# Mutational analysis of a minibinder against a Gillisia DUF3575 protein

The target was a DUF3575 domain-containing protein from Gillisia.

Target sequence: MTKNNLLLIFTFVFISFTSIAQETTSGIEGMRKNAISFNILGTTPLIGITYDRVVSENISLELGVGIPSVGAGFKYYPSGIKVSKMLFHVGLTGTIISAKALDIWGTSEDDGLLVAYLPIGVSYFGEKGFNLGVDLGPAMAKTFAPWGNVKVGYRF

Starting binder sequence: PSEEEREELYARLFELFLQLVDVNAHIQILMIKMDKMGEDEKEEFEEKVERFWEIIGEIAETLAQL

A model of the two together, with the target as the first chain:
């Protein structure tokens, strides 16, 4: 898959993501649905910026860009999304990581890595917009390893 | 536990959390370059995964004291 095709797919996914989020927000009126967060590991290894949107009472969707990665995923909140409470979440994240973008090690041309990650953790939705997330869980790429994610940001 | 003891436990949890993030960053970096790993790097990967679980255990023990 060429770099231009990857860009088109991410653009289409982003546009679809925003369209789906707009259509499904009727049950969560008045909530700060959007967040922009500084992200460490997980969705955007090693560091990045994520955007997420609450799309239902129990689900948020996420996109991120980082160095050297891009990622997307969703989180499910079994107890529902509520402000000023510690919320348990589980989810699924897919991340594409490119060591070529940091090719200061003189590595091969094509060494992109696809990682699937199953986050299990907690989120905090602050009443005034503070956004915090911490999770860990199994990740699969060429092998299995424990993976983790820390996110701190603002929800609006 | 006393308020002072609880504050010490929170400080320890924060230190363990930072160690966990550091170890997991090493794990993720090593996974990124796994096809290029020699035996030394594979041993390092296994050591970091083992250390990850050790820190998880220490966090659990510290939480149990709260």
């Amino acid at each position: 898959m060429t770099k231009n095709n990857l860009l088109l797919i991410f653009t289409f996914v982003f546009i679809s993501f925003t369209s789906i989020a707009q259509e499904t927000t009727s049950g969560i009126e008045g909530m700060r649905k959007n967040a922009i967060s500084f992200n460490i590991l997980g969705t955007t290894p090693l560091i990045g910026i994520t955007y997420d949107r609450v799309v239902s009472e129990n689900i948020s969707l996420e996109l991120g860009v980082g160095i050297p990665s891009v990622g997307a995923g969703f989180k499910y909140y079994p107890s529902g999304i509520k402000v000023s409470k510690m919320l348990f979440h589980v989810g699924l994240t897919g991340t594409i990581i490119s060591a070529k973008a940091l090719d200061i090690w003189g590595t091969s041309e094509d060494d992109g890595l696809l990682v699937a990650y199953l986050p299990i953790g907690v989120s905090y939705f602050g009443e005034k917009g503070f956004n915090l997330g911490v999770d860990l869980g199994p990740a699969m790429a060429k092998t299995f390893a424990p993976w983790g994610n820390v996110k701190v940001g603002y929800r609006f | 536990p006393s308020e002072e003891e609880r504050e010490e436990l929170y400080a320890r949890l924060f230190e363990l959390f930072l160690q966990l993030v550091d170890v997991n960053a090493h794990i993720q970096i090593l996974m990124i370059k796994m096809d290029k790993m020699g035996e030394d790097e594979k041993e390092e990967f296994e050591e970091k995964v083992e250390r990850f679980w050790e820190i998880i255990g220490e966090i659990a023990e510290t939480l149990a004291q709260l």

All structures and effects on binding were computational predictions, not measurements.

## Trial 1: I29V and F52I

The mutations I29V and F52I shortened two hydrophobic side chains of the starting binder. I29, in helix 1, had rested against target L46, and F52, in helix 2, against target P146. The variant was predicted to bind more weakly, so the starting sequence remained the working design.

Both replacements kept their partners, but binder N24 lost its hydrogen bond to the target P146 backbone, and binder I32 lost contact with target A99. The smaller side chains may have shifted how the helices sat, although their effects were not separated.

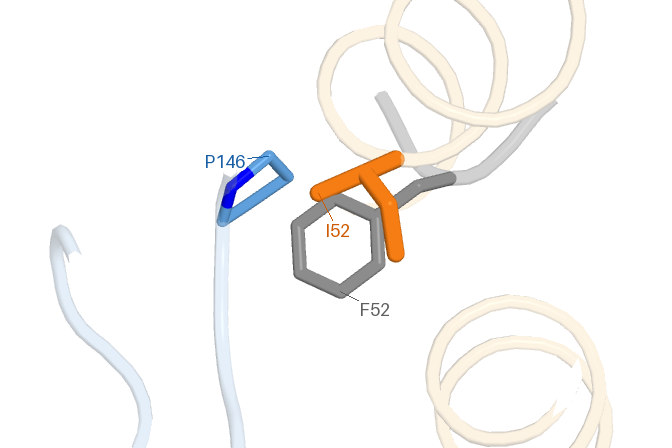
F52I beside target P146, with the old side chain in gray, the new one in orange and the target in blue. Throughout, dashed lines are the polar contacts of just the one model drawn; the discussion ignores those that don't recur across predictions.

## Trial 2: M31S

M31S put a small polar residue in helix 1, where methionine had lain against target A145 and W147. The calculation favored the mutation, and it entered the working design.

S31 formed a hydrogen bond with target W147 and a backbone-to-backbone hydrogen bond with target K142. Nearby binder residues also gained target contacts: I27 with P146, I32 with W147, and Q28 through a hydrogen bond to the G42 backbone. Removing the long side chain probably let the helix settle closer, while the hydroxyl offered a partner for the tryptophan's ring NH.

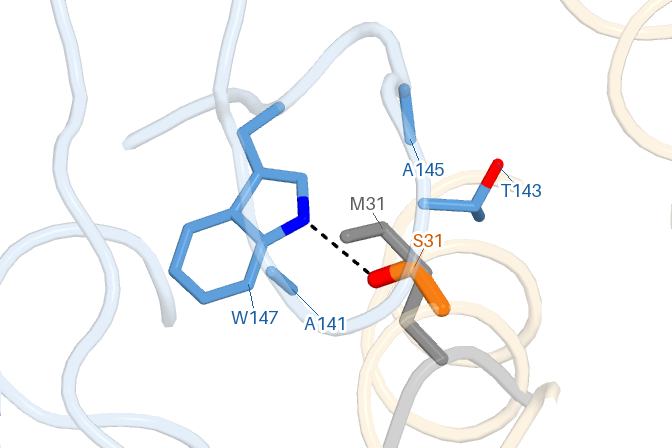
M31S with target A141, T143, A145 and W147.

## Trial 3: I32Y

I32Y replaced an isoleucine that sat in a hydrophobic patch formed by target I97, A99, L102, L113 and W147. The modelled interaction became much weaker, and the working design kept I32.

The tyrosine reached target V115 and A141 but left A99. The hydrogen bonds from binder Q28 to target G42 and from binder S31 to target W147 disappeared, suggesting that the bulky ring fitted only by disturbing its neighbors.

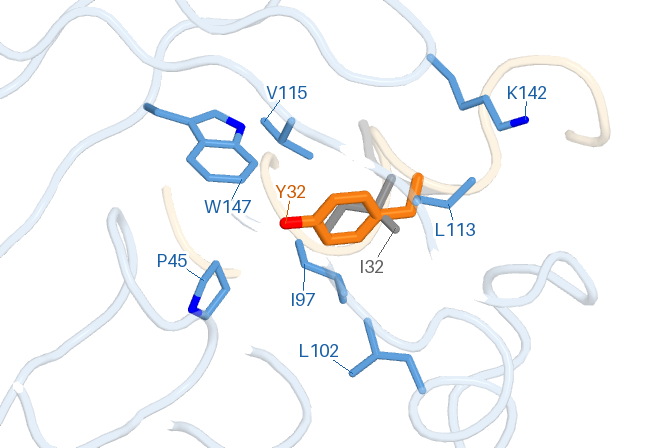
I32Y among target P45, I97, L102, L113, V115, K142 and W147.

## Trial 4: I27V and F45D

I27V and F45D altered both helices. Binder I27 had touched target P146, while F45 had covered target T143 and A145. This pair was strongly disfavored by the calculation and was dropped.

V27 still met P146, but D45 had no stable partner. Binder W53 gained contact with P146, while binder Q28, I32 and K33 lost contacts with target G42, A99 and D103, respectively. Exchanging an aromatic surface for a short, charged group was the likelier cause, though neither mutation was tested alone.

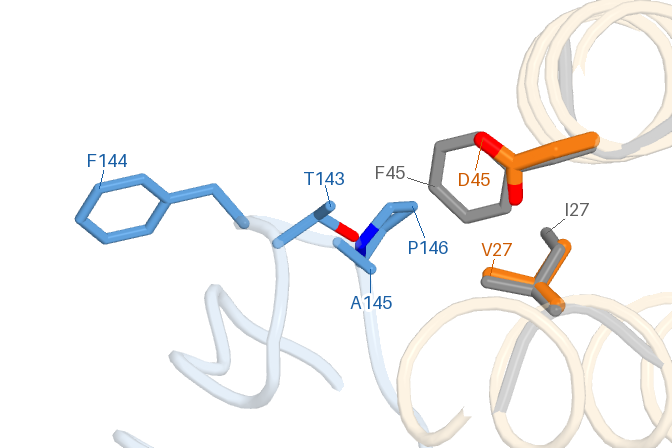
I27V and F45D near target T143, F144, A145 and P146.

## Trial 5: S31N and F52I

S31N was combined with F52I. The serine had hydrogen-bonded to target K142 and W147, and the phenylalanine had leaned on target P146. Predicted binding was much weaker, and neither mutation was retained.

N31 bonded to the backbone of target K142 and T143 and touched W147 without bonding to it, while I52 stayed on P146. Despite gains elsewhere, binder Q28 lost target G42 and binder I32 lost W147. Asparagine may have been too large for the close fit, but the missing ring at position 52 could also have contributed.

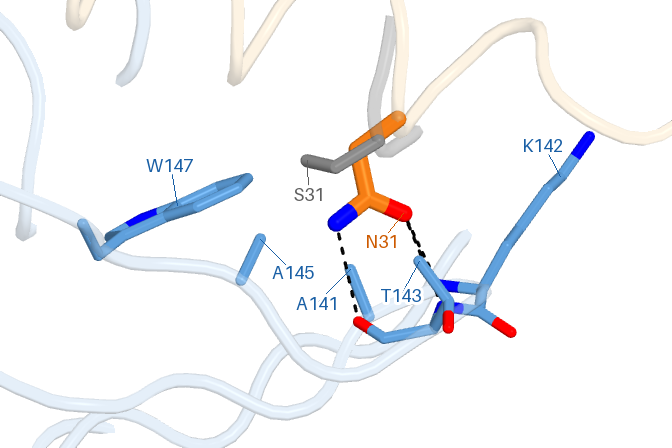
S31N with target A141, K142, T143, A145 and W147.

## Trial 6: Q28V

Q28V removed a helix 1 glutamine that lay against target L41 and W147 and hydrogen-bonded to the backbone of target G42 and G148. The variant was predicted to bind far more weakly and was set aside.

V28 kept only the W147 contact, and binder A25, I32 and K33 each lost a packing partner. Valine has neither glutamine's reach nor its amide, so the loss probably reflected an inability to bridge the two stretches of target backbone.

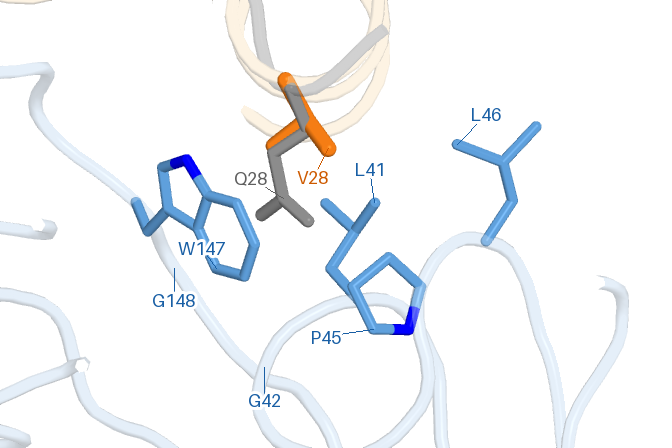
Q28V among target L41, G42, P45, L46, W147 and G148.

## Trial 7: K36N

K36N changed a lysine at the end of helix 1 that had touched target T107 and S108. The modelled interaction was essentially unchanged, and the working design kept K36.

N36 preserved both contacts and added a hydrogen bond to S108. A bond to this loop may have offered little advantage over bonds to water.

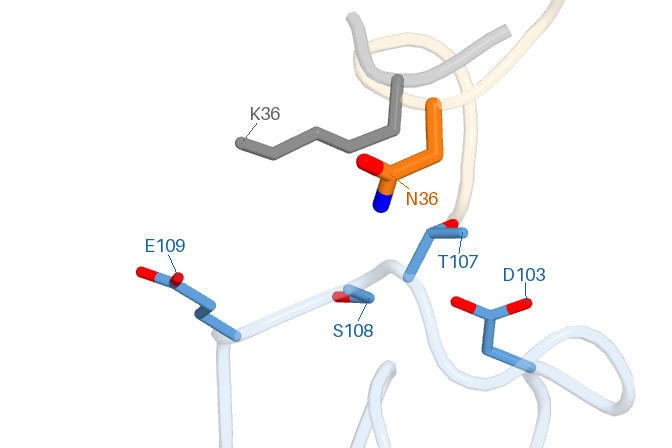
K36N near target D103, T107, S108 and E109.

## Trial 8: Q28M and S31H

Q28M and S31H replaced two hydrogen-bonding residues: Q28 had engaged target G42 and G148, and S31 target K142 and W147. The calculation strongly disfavored the combination, which was not carried forward.

M28 lay against target L41, P45, L46 and W147 but made neither backbone bond. H31 touched target A139 and A145 and bonded to W147 and the T143 backbone. The added packing apparently did not make up for the missing amide, the extra bulk at position 31, or both.

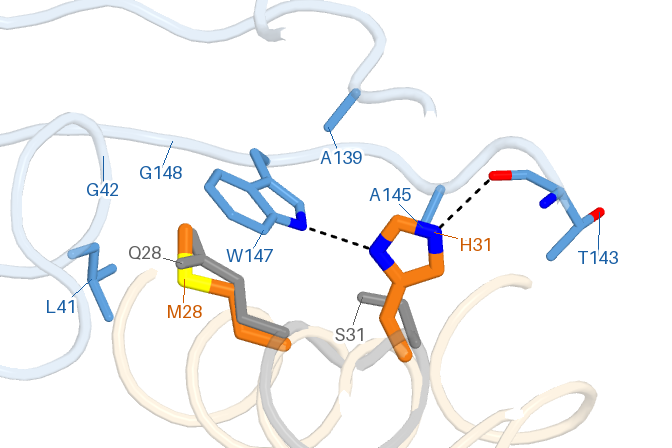
Q28M and S31H with target L41, G42, A139, T143, A145, W147 and G148.

## Trial 9: S31F and I32E

S31F and I32E changed the serine bonded to target K142 and W147 and the isoleucine seated in the target's hydrophobic patch around I97 and L102. The modelled interaction weakened sharply, leaving the working design as it was.

The variant could not be placed reliably on the target, so its contacts were unknown. A large ring in a tight site and a carboxylate among nonpolar side chains were both plausible causes.

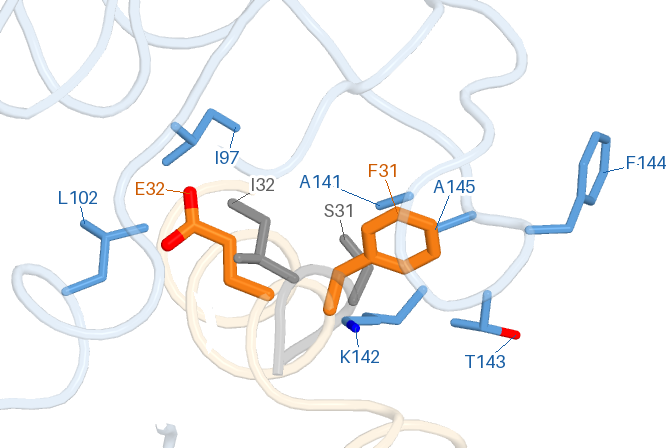
S31F and I32E, overlaid on the earlier design's pose, with target I97, L102, A141, K142, T143, F144 and A145.

## Trial 10: Q28Y

Q28Y introduced an aromatic ring where glutamine had reached past target L41 and W147 to the G42 and G148 backbone. Much weaker binding was predicted, and Q28 was retained.

No dependable binding geometry emerged. Although tyrosine can form hydrogen bonds, its rigid ring probably could not bring the hydroxyl to where the amide had been.

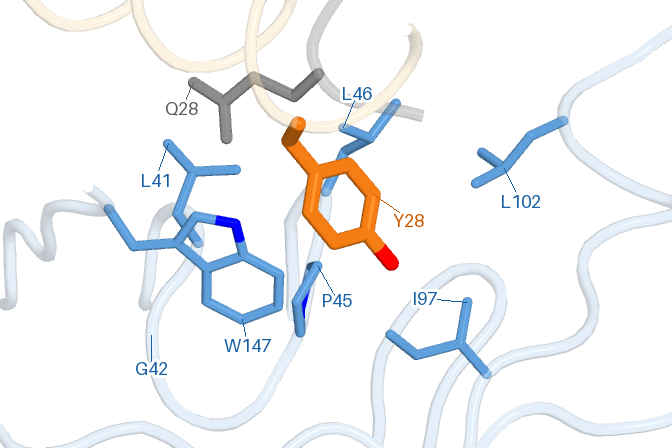
Q28Y with target L41, G42, P45, L46, I97, L102 and W147.

## Trial 11: F52Y

F52Y added a hydroxyl to the helix 2 ring that rested on target P146. The mutation was disfavored by the calculation and was not kept.

Y52 still touched P146, and the only loss was the packing of binder K33 against target D103. These contacts did not explain the result, though a hydroxyl may have been costly in nonpolar surroundings.

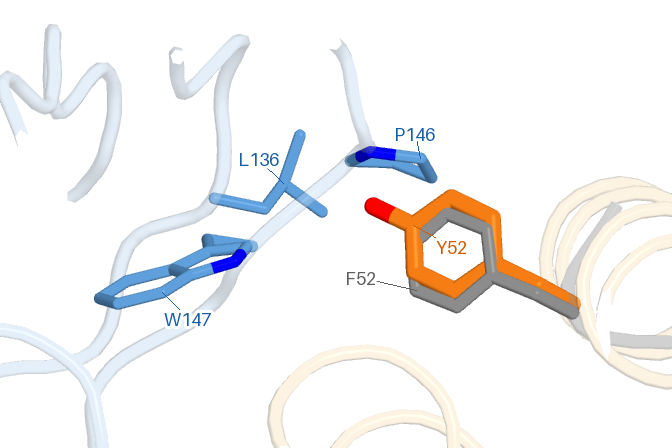
F52Y beside target L136, P146 and W147.

## Trial 12: Q28R and S31F

Q28R and S31F enlarged the residues that had bonded to target G42 and G148 and to target K142 and W147, respectively. This variant was predicted to bind much more weakly than the working design and was discarded.

Its position on the target was uncertain. Either side chain could have crowded the area around W147, and arginine also brought a charge to a site previously filled by a neutral amide.

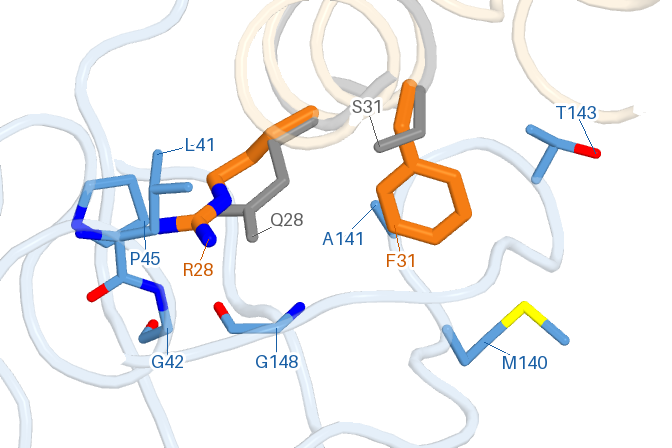
Q28R and S31F, overlaid on the earlier design's pose, with target L41, G42, P45, M140, A141, T143 and G148.

## Trial 13: Q28A and F45Y

Q28A truncated the glutamine bridging target G42 and G148, and F45Y added a hydroxyl to the ring on target T143 and A145. Together they made the modelled interaction far weaker, and both were left behind.

The prediction gave no trustworthy arrangement of the complex. Loss of the amide was a likely cause, in line with Q28V, but the effect of F45Y remained unresolved.

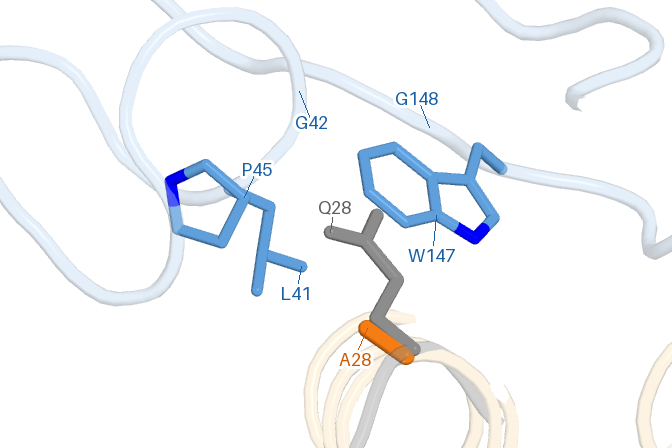
Q28A, overlaid on the earlier design's pose, with target L41, G42, P45, W147 and G148.

## Trial 14: K36L

K36L substituted a hydrophobic residue for the lysine next to target T107 and S108. Predicted binding stayed about the same, and the working design was not updated.

L36 only grazed S108, and binder K33 no longer packed against target D103. The lysine's contacts with this loop therefore seemed to contribute little.

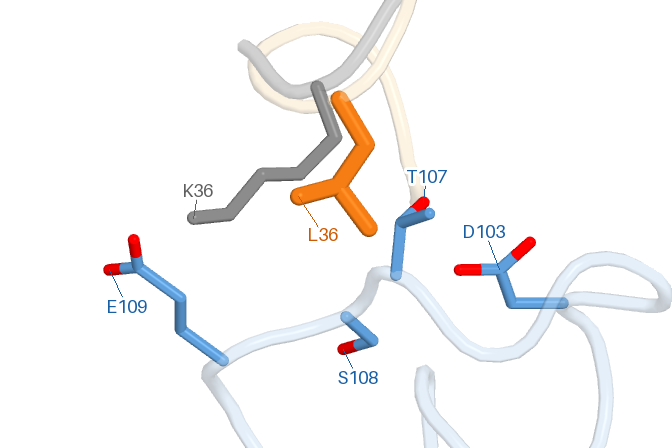
K36L near target D103, T107, S108 and E109.

## Trial 15: F52S

F52S exchanged the ring that covered target P146 for a small polar group. The calculation disfavored it by a wide margin, so F52 stayed.

S52 made no lasting contact with the target. Binder N24 gained target L41, but binder I32 and K33 lost their packing against target W147 and D103. The ring's contact with proline probably helped to seat the binder as a whole.

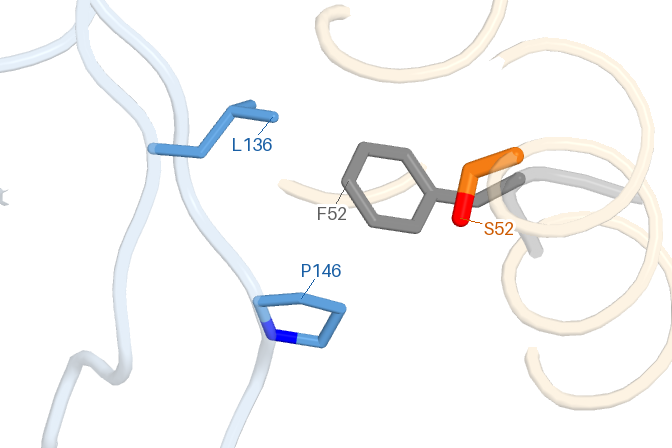
F52S beside target L136 and P146.

## Trial 16: K36R

K36R preserved the positive charge of the residue touching target T107 and S108. The calculation showed no clear preference, and lysine was kept.

R36 found no consistent target partner, and binder K33 again lost its packing on target D103. As with asparagine and leucine, the result suggested that position 36 was peripheral.

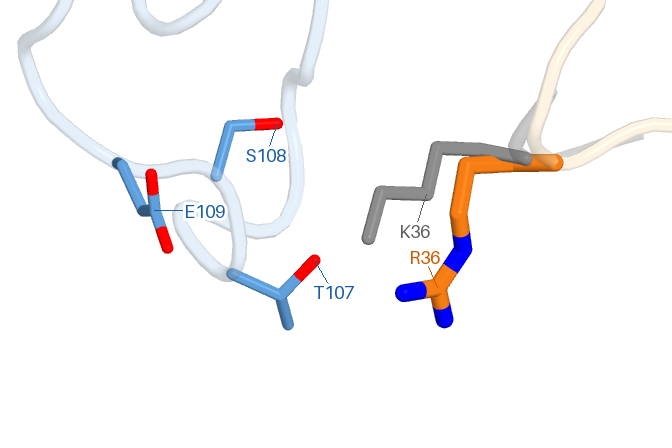
K36R near target T107, S108 and E109.

## Trial 17: Q28W and I32V

Q28W replaced the glutamine bonded to target G42 and G148, while I32V trimmed the isoleucine in the target's hydrophobic patch. A large drop in predicted binding followed, and the pair was rejected.

The binder's placement was too uncertain to assign contacts. Tryptophan's bulk and lack of an amide offered an explanation consistent with Q28Y, although poorer packing by valine could not be excluded.

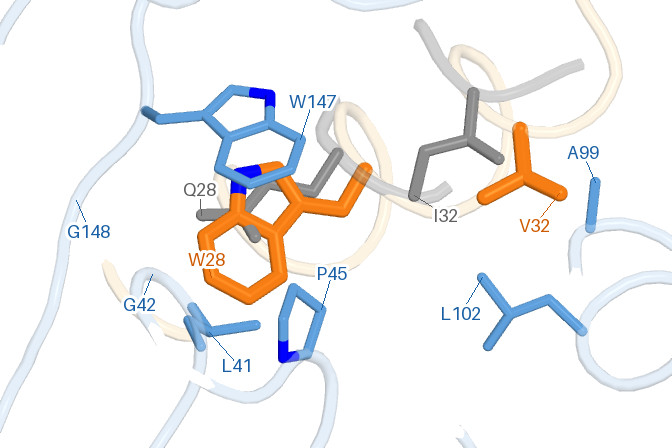
Q28W and I32V, overlaid on the earlier design's pose, with target L41, G42, P45, A99, L102, W147 and G148.

## Trial 18: K33L and M34W

K33L and M34W changed adjacent residues late in helix 1. K33 had formed a salt bridge with target D103, and M34 had touched target T143. The variant was predicted to bind more tightly, and both mutations joined M31S in the working design.

L33 gave up the salt bridge but nestled against target A99, L102, D103 and W105. W34 spanned target K142 and T143, and binder M37 and E41 both gained contact with W105. Broader nonpolar packing probably outweighed the lost charge pair, although neither mutation could be credited separately.

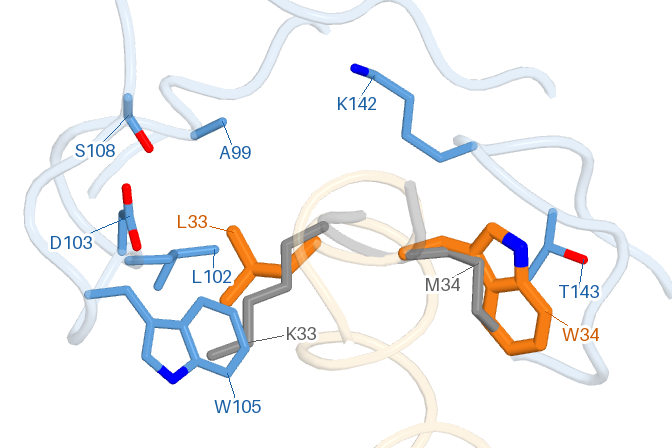
K33L and M34W with target A99, L102, D103, W105, S108, K142 and T143.

## Trial 19: L13A and L20G

L13A and L20G removed two helix 1 leucines that had no persistent contact with the target. The modelled interaction became much weaker, and the mutations were not adopted.

No reliable complex was obtained, so contacts could not explain the loss. The leucines may have supported the binder's own fold, and glycine also tends to destabilize helices.

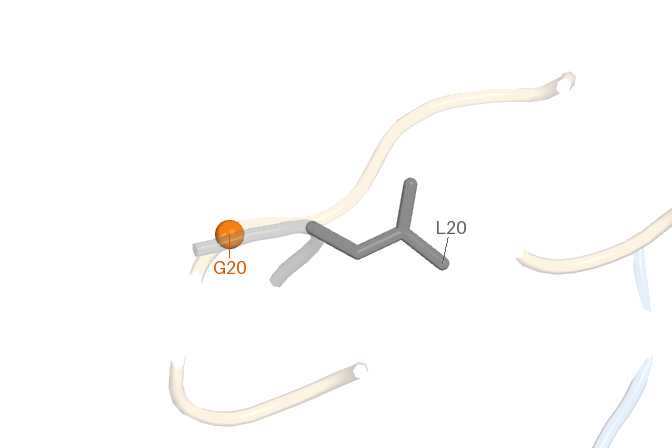
L20G, with no target residue close enough to be drawn.

## The best design and what the predictions favored

The best design carried M31S, K33L and M34W. It was predicted to bind much more tightly than the starting binder, and its interface was modelled with confidence.

Final binder sequence: PSEEEREELYARLFELFLQLVDVNAHIQILSILWDKMGEDEKEEFEEKVERFWEIIGEIAETLAQL

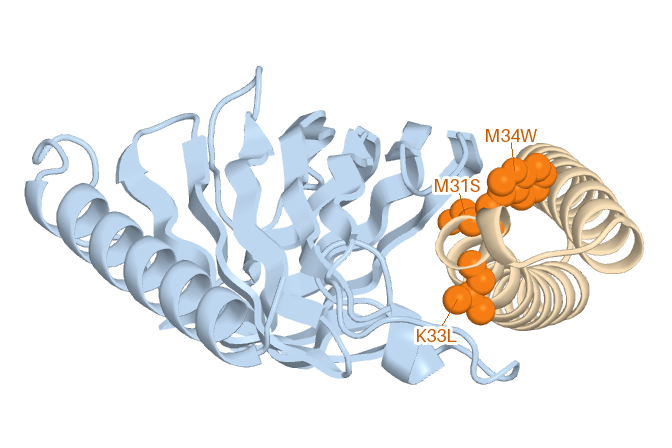
The final complex, with the target in pale blue, the binder in pale orange and the side chains changed by M31S, K33L and M34W as orange spheres.

The predictions favored a closely fitting polar center on helix 1. Binder Q28 supplied an amide to the backbone of target G42 and G148, alongside N24, which bonded to the target backbone but was never varied. Every variant lacking Q28 was strongly disfavored. At position 31, a small serine beside target W147 did better than methionine, and other larger residues appeared only in disfavored pairs.

Around this center, the calculation preferred hydrophobic side chains: isoleucine at 32 for the target patch around I97 and L102, and leucine at 33 together with tryptophan at 34 for the target loops bearing W105 and K142. On helix 2, it favored phenylalanine at 52 against target P146 and, on less direct evidence, at 45 against target T143 and A145. Position 36 tolerated every replacement tried.

The changes to avoid, by these predictions, were loss of the amide at 28, added bulk at 31 or 32, and a hydroxyl-bearing residue at 52. Paired mutations also argued against acidic residues at 32 or 45 and against stripping the leucines at 13 and 20. Additional contacts were not enough when the central hydrogen bonds were lost.